Nanobody design against a MarR family regulator

The target is a DNA-binding MarR family transcriptional regulator from Pseudomonadota.

Target sequence: MTSTSTFPTVLRELLRTHQAFLAYAATHVHTLDLTLPQYDIIITLGDTPGMTFKKLGEKTLITKGTLTGVISRLEDKGLVQRVASETDGRSQIVRLTATGEALYERTFPEHLVFINRIFNDYSPEDVENLESALLRLHETVTTLRSNGSGKLADETDE

Starting nanobody, numbered sequentially along the chain: QVQLQESGGGLVQAGGSLRLSCAASGTIFRIYFHGWYRQAPGKERELVAGIFRSGKINYADSVKGRFTISRDNAKNTVYLQMNSLKPEDTAVYYCAVANRVGRSFFDFYLYWGQGTQVTVSS

Structure prediction before any mutation:
Amino acid sequence: MTSTSTFPTVLRELLRTHQAFLAYAATHVHTLDLTLPQYDIIITLGDTPGMTFKKLGEKTLITKGTLTGVISRLEDKGLVQRVASETDGRSQIVRLTATGEALYERTFPEHLVFINRIFNDYSPEDVENLESALLRLHETVTTLRSNGSGKLADETDE
Amino acid sequence: QVQLQESGGGLVQAGGSLRLSCAASGTIFRIYFHGWYRQAPGKERELVAGIFRSGKINYADSVKGRFTISRDNAKNTVYLQMNSLKPEDTAVYYCAVANRVGRSFFDFYLYWGQGTQVTVSS
Repeated sequence: MTSTSTFPTVLRELLRTHQAFLAYAATHVHTLDLTLPQYDIIITLGDTPGMTFKKLGEKTLITKGTLTGVISRLEDKGLVQRVASETDGRSQIVRLTATGEALYERTFPEHLVFINRIFNDYSPEDVENLESALLRLHETVTTLRSNGSGKLADETDE
Repeated sequence: QVQLQESGGGLVQAGGSLRLSCAASGTIFRIYFHGWYRQAPGKERELVAGIFRSGKINYADSVKGRFTISRDNAKNTVYLQMNSLKPEDTAVYYCAVANRVGRSFFDFYLYWGQGTQVTVSS
């Protein structure tokens, strides 16, 4: 009779996979003379009119420090700019400059190929199974969190 | 789920022309990059031409002036007109779509077609 728990193993592999993905993505981004948080902001803003700091923070997947610092570094590089929001004097609109937009347009198609290499040996079925498992886990965790702290996040933030 | 329907590949003599098409259908979200990549034997997949949601176009240097990408927004279809074909253009051509799904404004999923062979004989 086996009493081994797989709980720690699943969570460990989730965390290890996340860290490995970030490290892999960073190798391409480094060749662009950017950090991964900087490029994450660039692809998030690319082909948009810009967005508030709050919305930008909600949409990036890699932001984990002060978003203001990353934006300031991108401003210093001439890749983003800030404009005060006319509807809320305490928020700012962040958008790509023309130079930032050109960098996005030049590099994004190559970045897609670089990332796609992760899945070169996966069948479409393999990808679907992995995605389904991750979605189910994500739903379970978010449901348990909501039960402990009330309703979170709207689905209409477009 | 996005489905990609590719057509137009084949065998052609050097100096000839082909027109590829790729129609995207399925889950209703904004297509934000749609284009063509190619892969020759033993080489990495490389961009050929793509069009962003804004209408801006990116061409590989090796095809500028010879290839033209165009888009039919009503059909979610892009076309690649390939003129003055050279043996060096021989490759499998893959349609690719970056599409947004889910809650986040910038979440994207990359979808690939099965590829279509283009062979340019000398």

All structures and binding outcomes here come from computational prediction, not from measurement.

The starting nanobody is the first parent, and its CDR3 residue Leu110 rests against the target's Leu112 and Asn116. What does the swap Leu110Met do?

Result: Predicted affinity is essentially unchanged, and the parent stays. Methionine keeps the same partners, probably because it offers similar reach and nonpolar bulk.

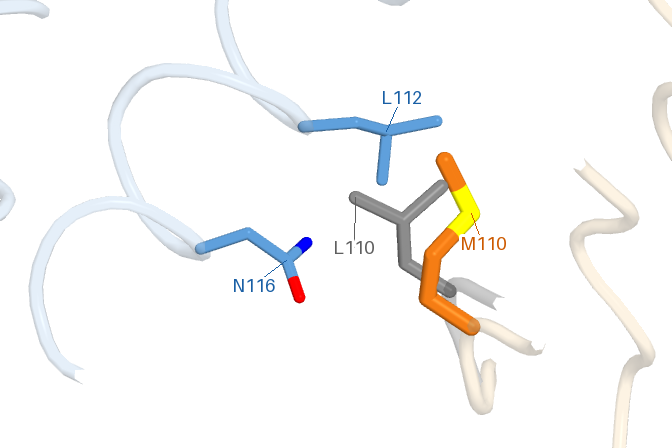
Leu110Met beside the target's Leu112 and Asn116, with the old side chain gray, the new one orange and target residues blue. These views use one predicted model apiece and draw its polar contacts as dashes; the text follows the consensus of the predictions, so the two can differ.

In CDR2, Arg53 only grazes the target's Asp47. Does Arg53Lys make a difference?

Result: The variant scores level with the parent and is set aside. Lysine keeps the positive charge and the same marginal contact.

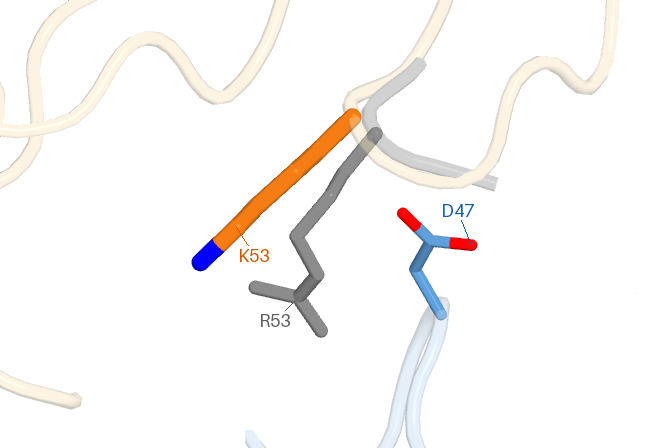
Arg53Lys near the target's Asp47.

Tyr32, in CDR1, also just brushes the target's Asp47. What happens with Tyr32Pro?

Result: Predicted binding holds steady, so the parent remains. Proline is equally peripheral, suggesting that the aromatic ring contributes little in this pose.

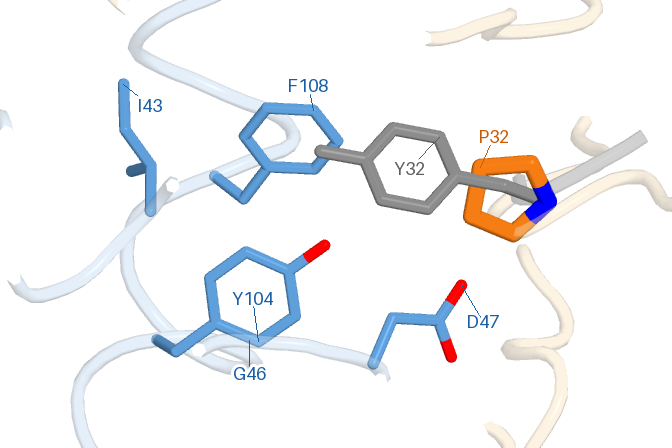
Tyr32Pro with the target's Asp47, Tyr104 and Phe108.

In CDR2, Lys56 forms a salt bridge with the target's Glu105, and Asn58 hydrogen-bonds to that residue's backbone. In CDR3, Arg103 skims the target's Lys59 and Asp157. How do Lys56Ser, Asn58Asp and Arg103Glu fare together?

Result: Predicted binding is weaker, and none is kept. The nanobody shifts, and its Glu103 gains a salt bridge to the target's Lys59. However, Ser56 offers Glu105 only a hydrogen bond, and Asp58 has no lasting contact. The CDR2 losses may outweigh the gain, though no swap can be blamed individually.

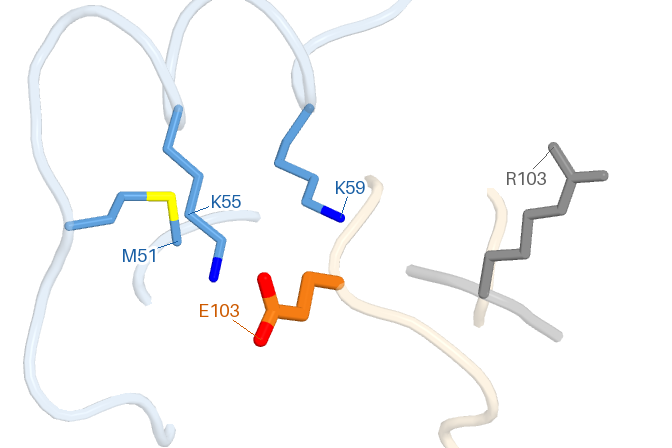
Arg103Glu near the target's Met51, Lys55 and Lys59, with the old binder overlaid on the new pose.

In CDR3, Ala98 lightly touches the target's Leu112, Ser104 grazes its Lys59, and Phe105 has no consistent partner. What comes of combining Ala98Ile, Ser104Gly and Phe105Tyr?

Result: The combination is predicted to improve binding and becomes the parent. In a shifted pose, Ile98 packs against the target's Pro109 and Leu112, while Gly104 stays marginal. Tyr105 settles among the target's Phe21, Leu36, Ile43 and His111, hydrogen-bonding to the histidine. Elsewhere, the nanobody's Arg100 reaches the target backbone and its Tyr32 meets the target's Tyr104. Better filling of nonpolar surfaces is a plausible cause, but the credit belongs to the set.

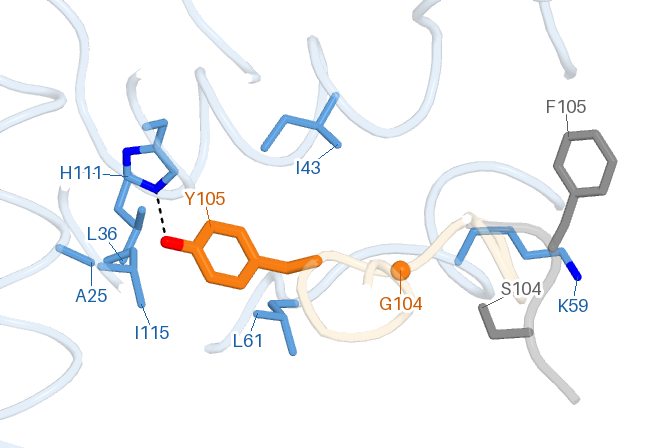
Phe105Tyr and Ser104Gly near the target's Leu36, Ile43, Lys59 and His111, with the old binder overlaid on the new pose.

In this parent, CDR2's Asn58 makes only glancing contact with the target's Arg106. What about Asn58His?

Result: Predicted affinity is about the same, and the swap is dropped. Histidine does lie against Arg106, so an added contact need not bring a predicted benefit.

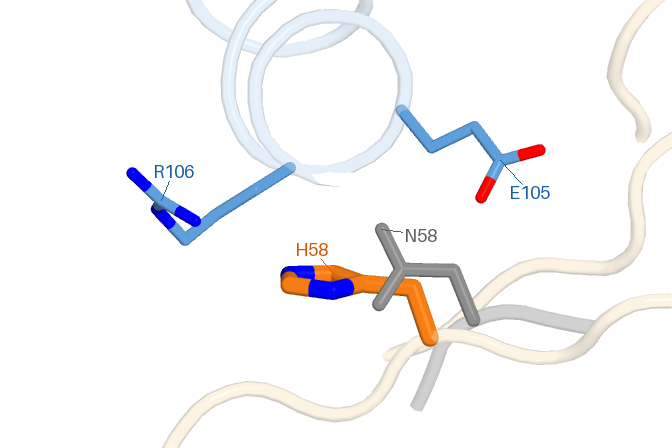
Asn58His beside the target's Glu105 and Arg106.

The nanobody's Tyr32 now leans on the target's Tyr104 and Phe108. How does Tyr32Asn compare?

Result: Predicted affinity is higher, and this variant takes over as parent. Asn32 hydrogen-bonds to the target's Tyr104. Nearby, the nanobody's Arg30 gains a salt bridge and a backbone hydrogen bond with the target's Asp47, and Arg53 packs against that aspartate. A small polar residue may let these loops settle closer. Proline, which showed no benefit in the earlier pose, cannot offer that side-chain hydrogen bond.

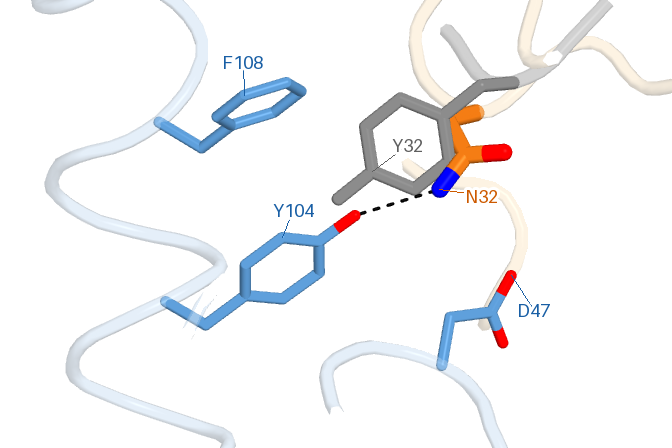
Tyr32Asn with the target's Asp47, Tyr104 and Phe108.

Next door in CDR1, Phe33 sits on the target's Pro109. Does Phe33Trp change anything?

Result: Predicted binding barely moves, and phenylalanine stays. Tryptophan rests on the same proline, and its larger ring finds no further partner.

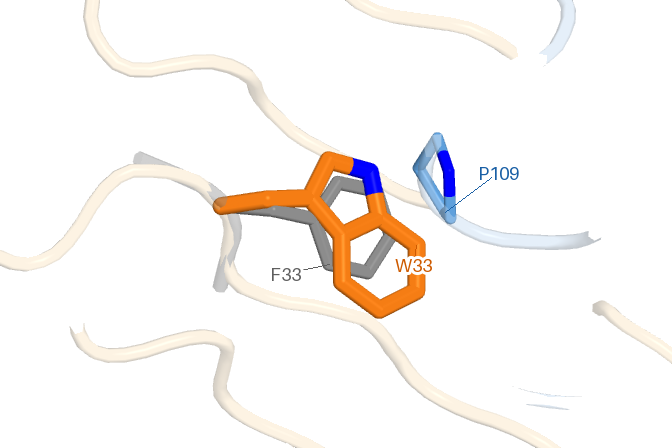
Phe33Trp against the target's Pro109.

In CDR3, Arg100 hydrogen-bonds to the backbone of the target's Thr44 and Gly46, Gly104 brushes its Thr44 and Lys59, and Leu110 packs against its Leu112, Val113 and Asn116. What follows from Arg100Met, Gly104Ser and Leu110Ile?

Result: This variant scores below the parent and is discarded. Met100 has no steady partner, Ser104 remains peripheral, and Ile110 retains only Asn116. The salt bridge from the nanobody's Arg30 also disappears. Lost hydrogen bonds and reduced packing could each contribute.

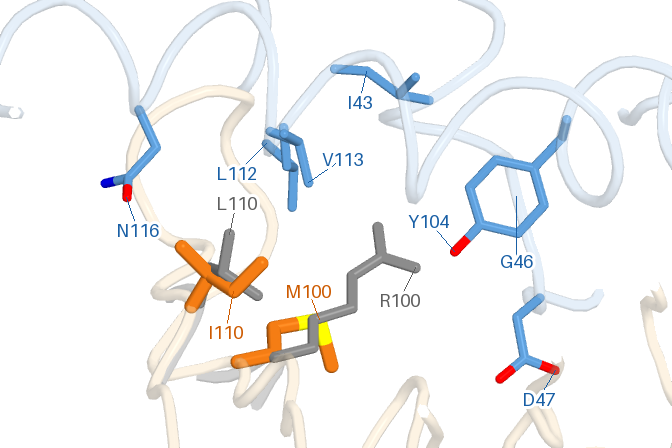
Leu110Ile and Arg100Met with the target's Gly46, Leu112, Val113 and Asn116.

The parent still has Leu110 against the target's Leu112, Val113 and Asn116. What does Leu110Val do alone?

Result: The swap is predicted to impair binding, so leucine stays. Valine touches only Leu112. Both valine and isoleucine branch close to the backbone and lose contacts here, whereas methionine was tolerated in the starting design. The position seems to need bulk farther out along the side chain.

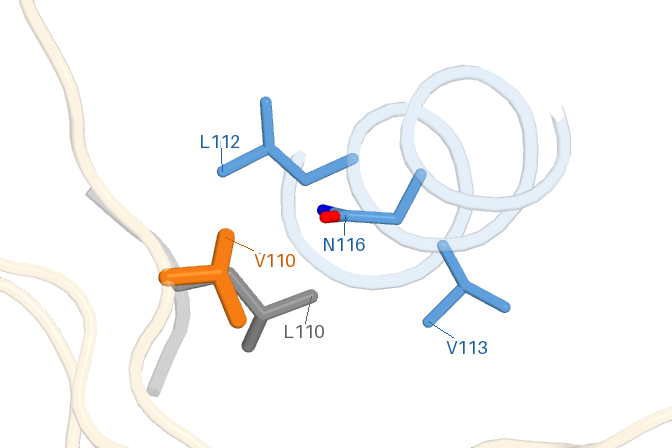
Leu110Val beside the target's Leu112, Val113 and Asn116.

And what of Arg100Leu alone, at the residue that bonds to the backbone of the target's Thr44 and Gly46?

Result: Predicted affinity is lower, and arginine is retained. Like methionine, leucine makes no stable contact. Neither side chain can donate hydrogen bonds to backbone carbonyls, which is probably what arginine supplies.

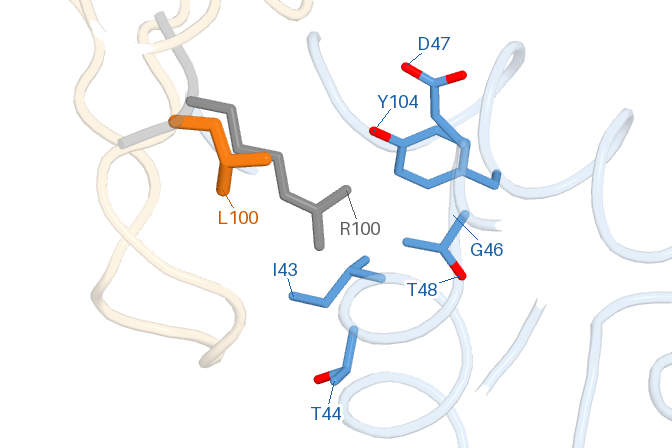
Arg100Leu near the target's Thr44, Gly46 and Asp47.

In CDR3, Gly104 scarcely meets the target, while Tyr105 packs among the target's Phe21, Asp40, Ile43, Ile62 and His111 and hydrogen-bonds to the last. The nanobody's Phe108 contacts the target's own Phe108 and Leu112. How do Gly104Val, Tyr105Leu and Phe108Met fare?

Result: Predicted binding is far weaker, and the parent stands. Val104 picks up the target's Lys59 and Leu61, but Leu105 keeps only Ile43, and Met108 loses Leu112. Giving up the tyrosine's broad packing and hydrogen bond is a likely cost, although this variant does not isolate it.

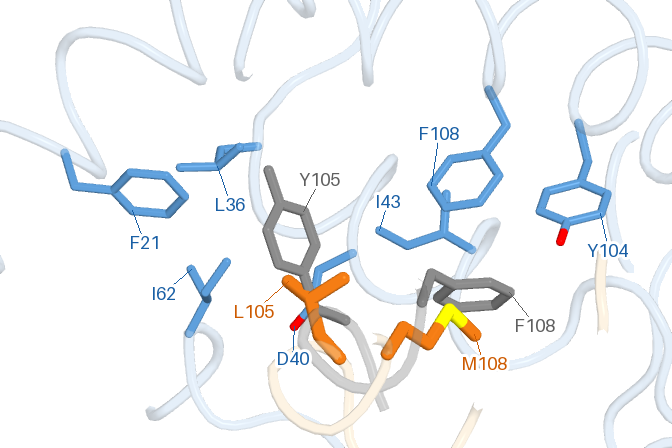
Tyr105Leu and Phe108Met with the target's Phe21, Asp40, Ile43, Ile62 and Phe108.

Phe106, also in CDR3, lies against the target's Phe21, Leu61 and Ile62. What is the effect of Phe106Lys?

Result: The variant scores far below the parent and goes no further. Lysine keeps Leu61 but loses Phe21 and Ile62, lying instead against the target's like-charged Lys59. The nanobody's Arg30 also lets go of Asp47. A charged chain is probably a poor substitute for an aromatic ring on this hydrophobic patch.

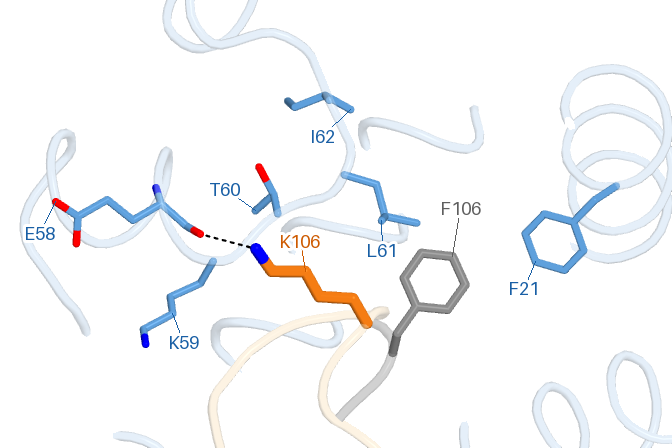
Phe106Lys near the target's Phe21, Lys59, Leu61 and Ile62.

The nanobody's Arg103 now lies against the target's Lys59. What happens with Arg103Asp?

Result: Predicted binding is stronger, making this the new parent. Aspartate contacts the target's Met51 as well as Lys59. No salt bridge is seen, but replacing a positive charge with a negative one may relieve repulsion. Glutamate appeared here in a lower-scoring variant, though alongside CDR2 swaps that obscure its own effect.

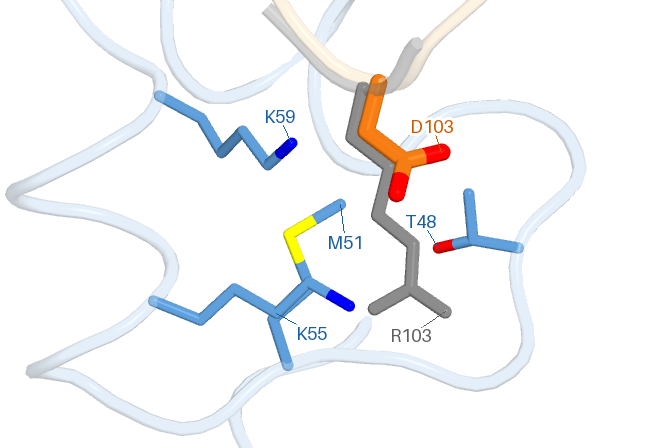
Arg103Asp with the target's Met51, Lys55 and Lys59.

In this parent, Phe33 rests on the target's Pro109, Gly104 grazes its Lys59, and Phe106 packs against its Phe21 and Leu61. What do Phe33His, Gly104Phe and Phe106Gln do together?

Result: Predicted affinity is much lower, and the swaps are not kept. His33 still meets Pro109, Phe104 merely skims the target's Glu58 and Lys59, and Gln106 hardly reaches Leu61. Losing the ring at 106 fits the lysine result, though the other swaps may share responsibility.

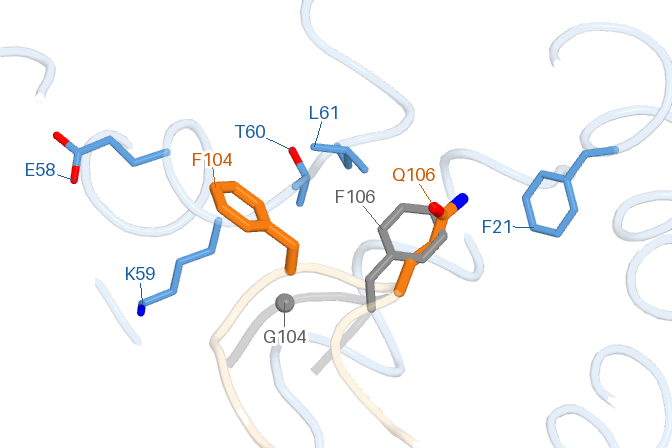
Gly104Phe and Phe106Gln near the target's Phe21, Glu58, Lys59 and Leu61.

The best design overall carries Tyr32Asn, Ala98Ile, Arg103Asp, Ser104Gly and Phe105Tyr. It scores far above the starting nanobody, and its interface is predicted with confidence.

Final sequence: QVQLQESGGGLVQAGGSLRLSCAASGTIFRINFHGWYRQAPGKERELVAGIFRSGKINYADSVKGRFTISRDNAKNTVYLQMNSLKPEDTAVYYCAVINRVGDGYFDFYLYWGQGTQVTVSS

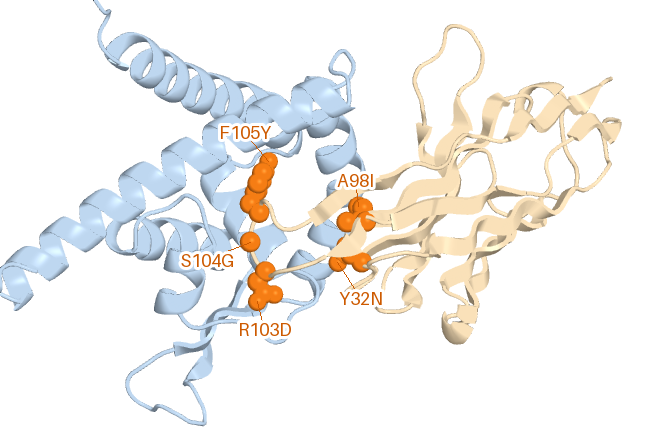
The final complex, with the target pale blue, the binder pale orange and side chains that differ from the start as orange spheres.

What, then, does this target want from a binder? The predictions favor aromatic side chains in CDR3: Phe106 against the target's Phe21 and Leu61, and Tyr105 against its Phe21, Ile43 and His111. The binder's Phe33, Ile98 and Leu110 cover the target's Pro109, Leu112 and Val113, with position 110 preferring a long nonpolar side chain. The evidence for Ile98 and Tyr105 comes only from combined swaps.

Around this packing, the predictions favor Arg100 for bonding to the target backbone, a small polar Asn32 facing the target's Tyr104, and an acidic Asp103 beside its Lys59. The binder's Arg30 and Arg53 pair with the target's Asp47, and its Lys56 with the target's Glu105.

On the binder, the predictions argue against a charged or polar replacement for Phe106, a nonpolar residue at 100, and branching close to the backbone at 110. Glycine is the cautious choice at 104, since every replacement came in a lower-scoring variant, although none was tested alone.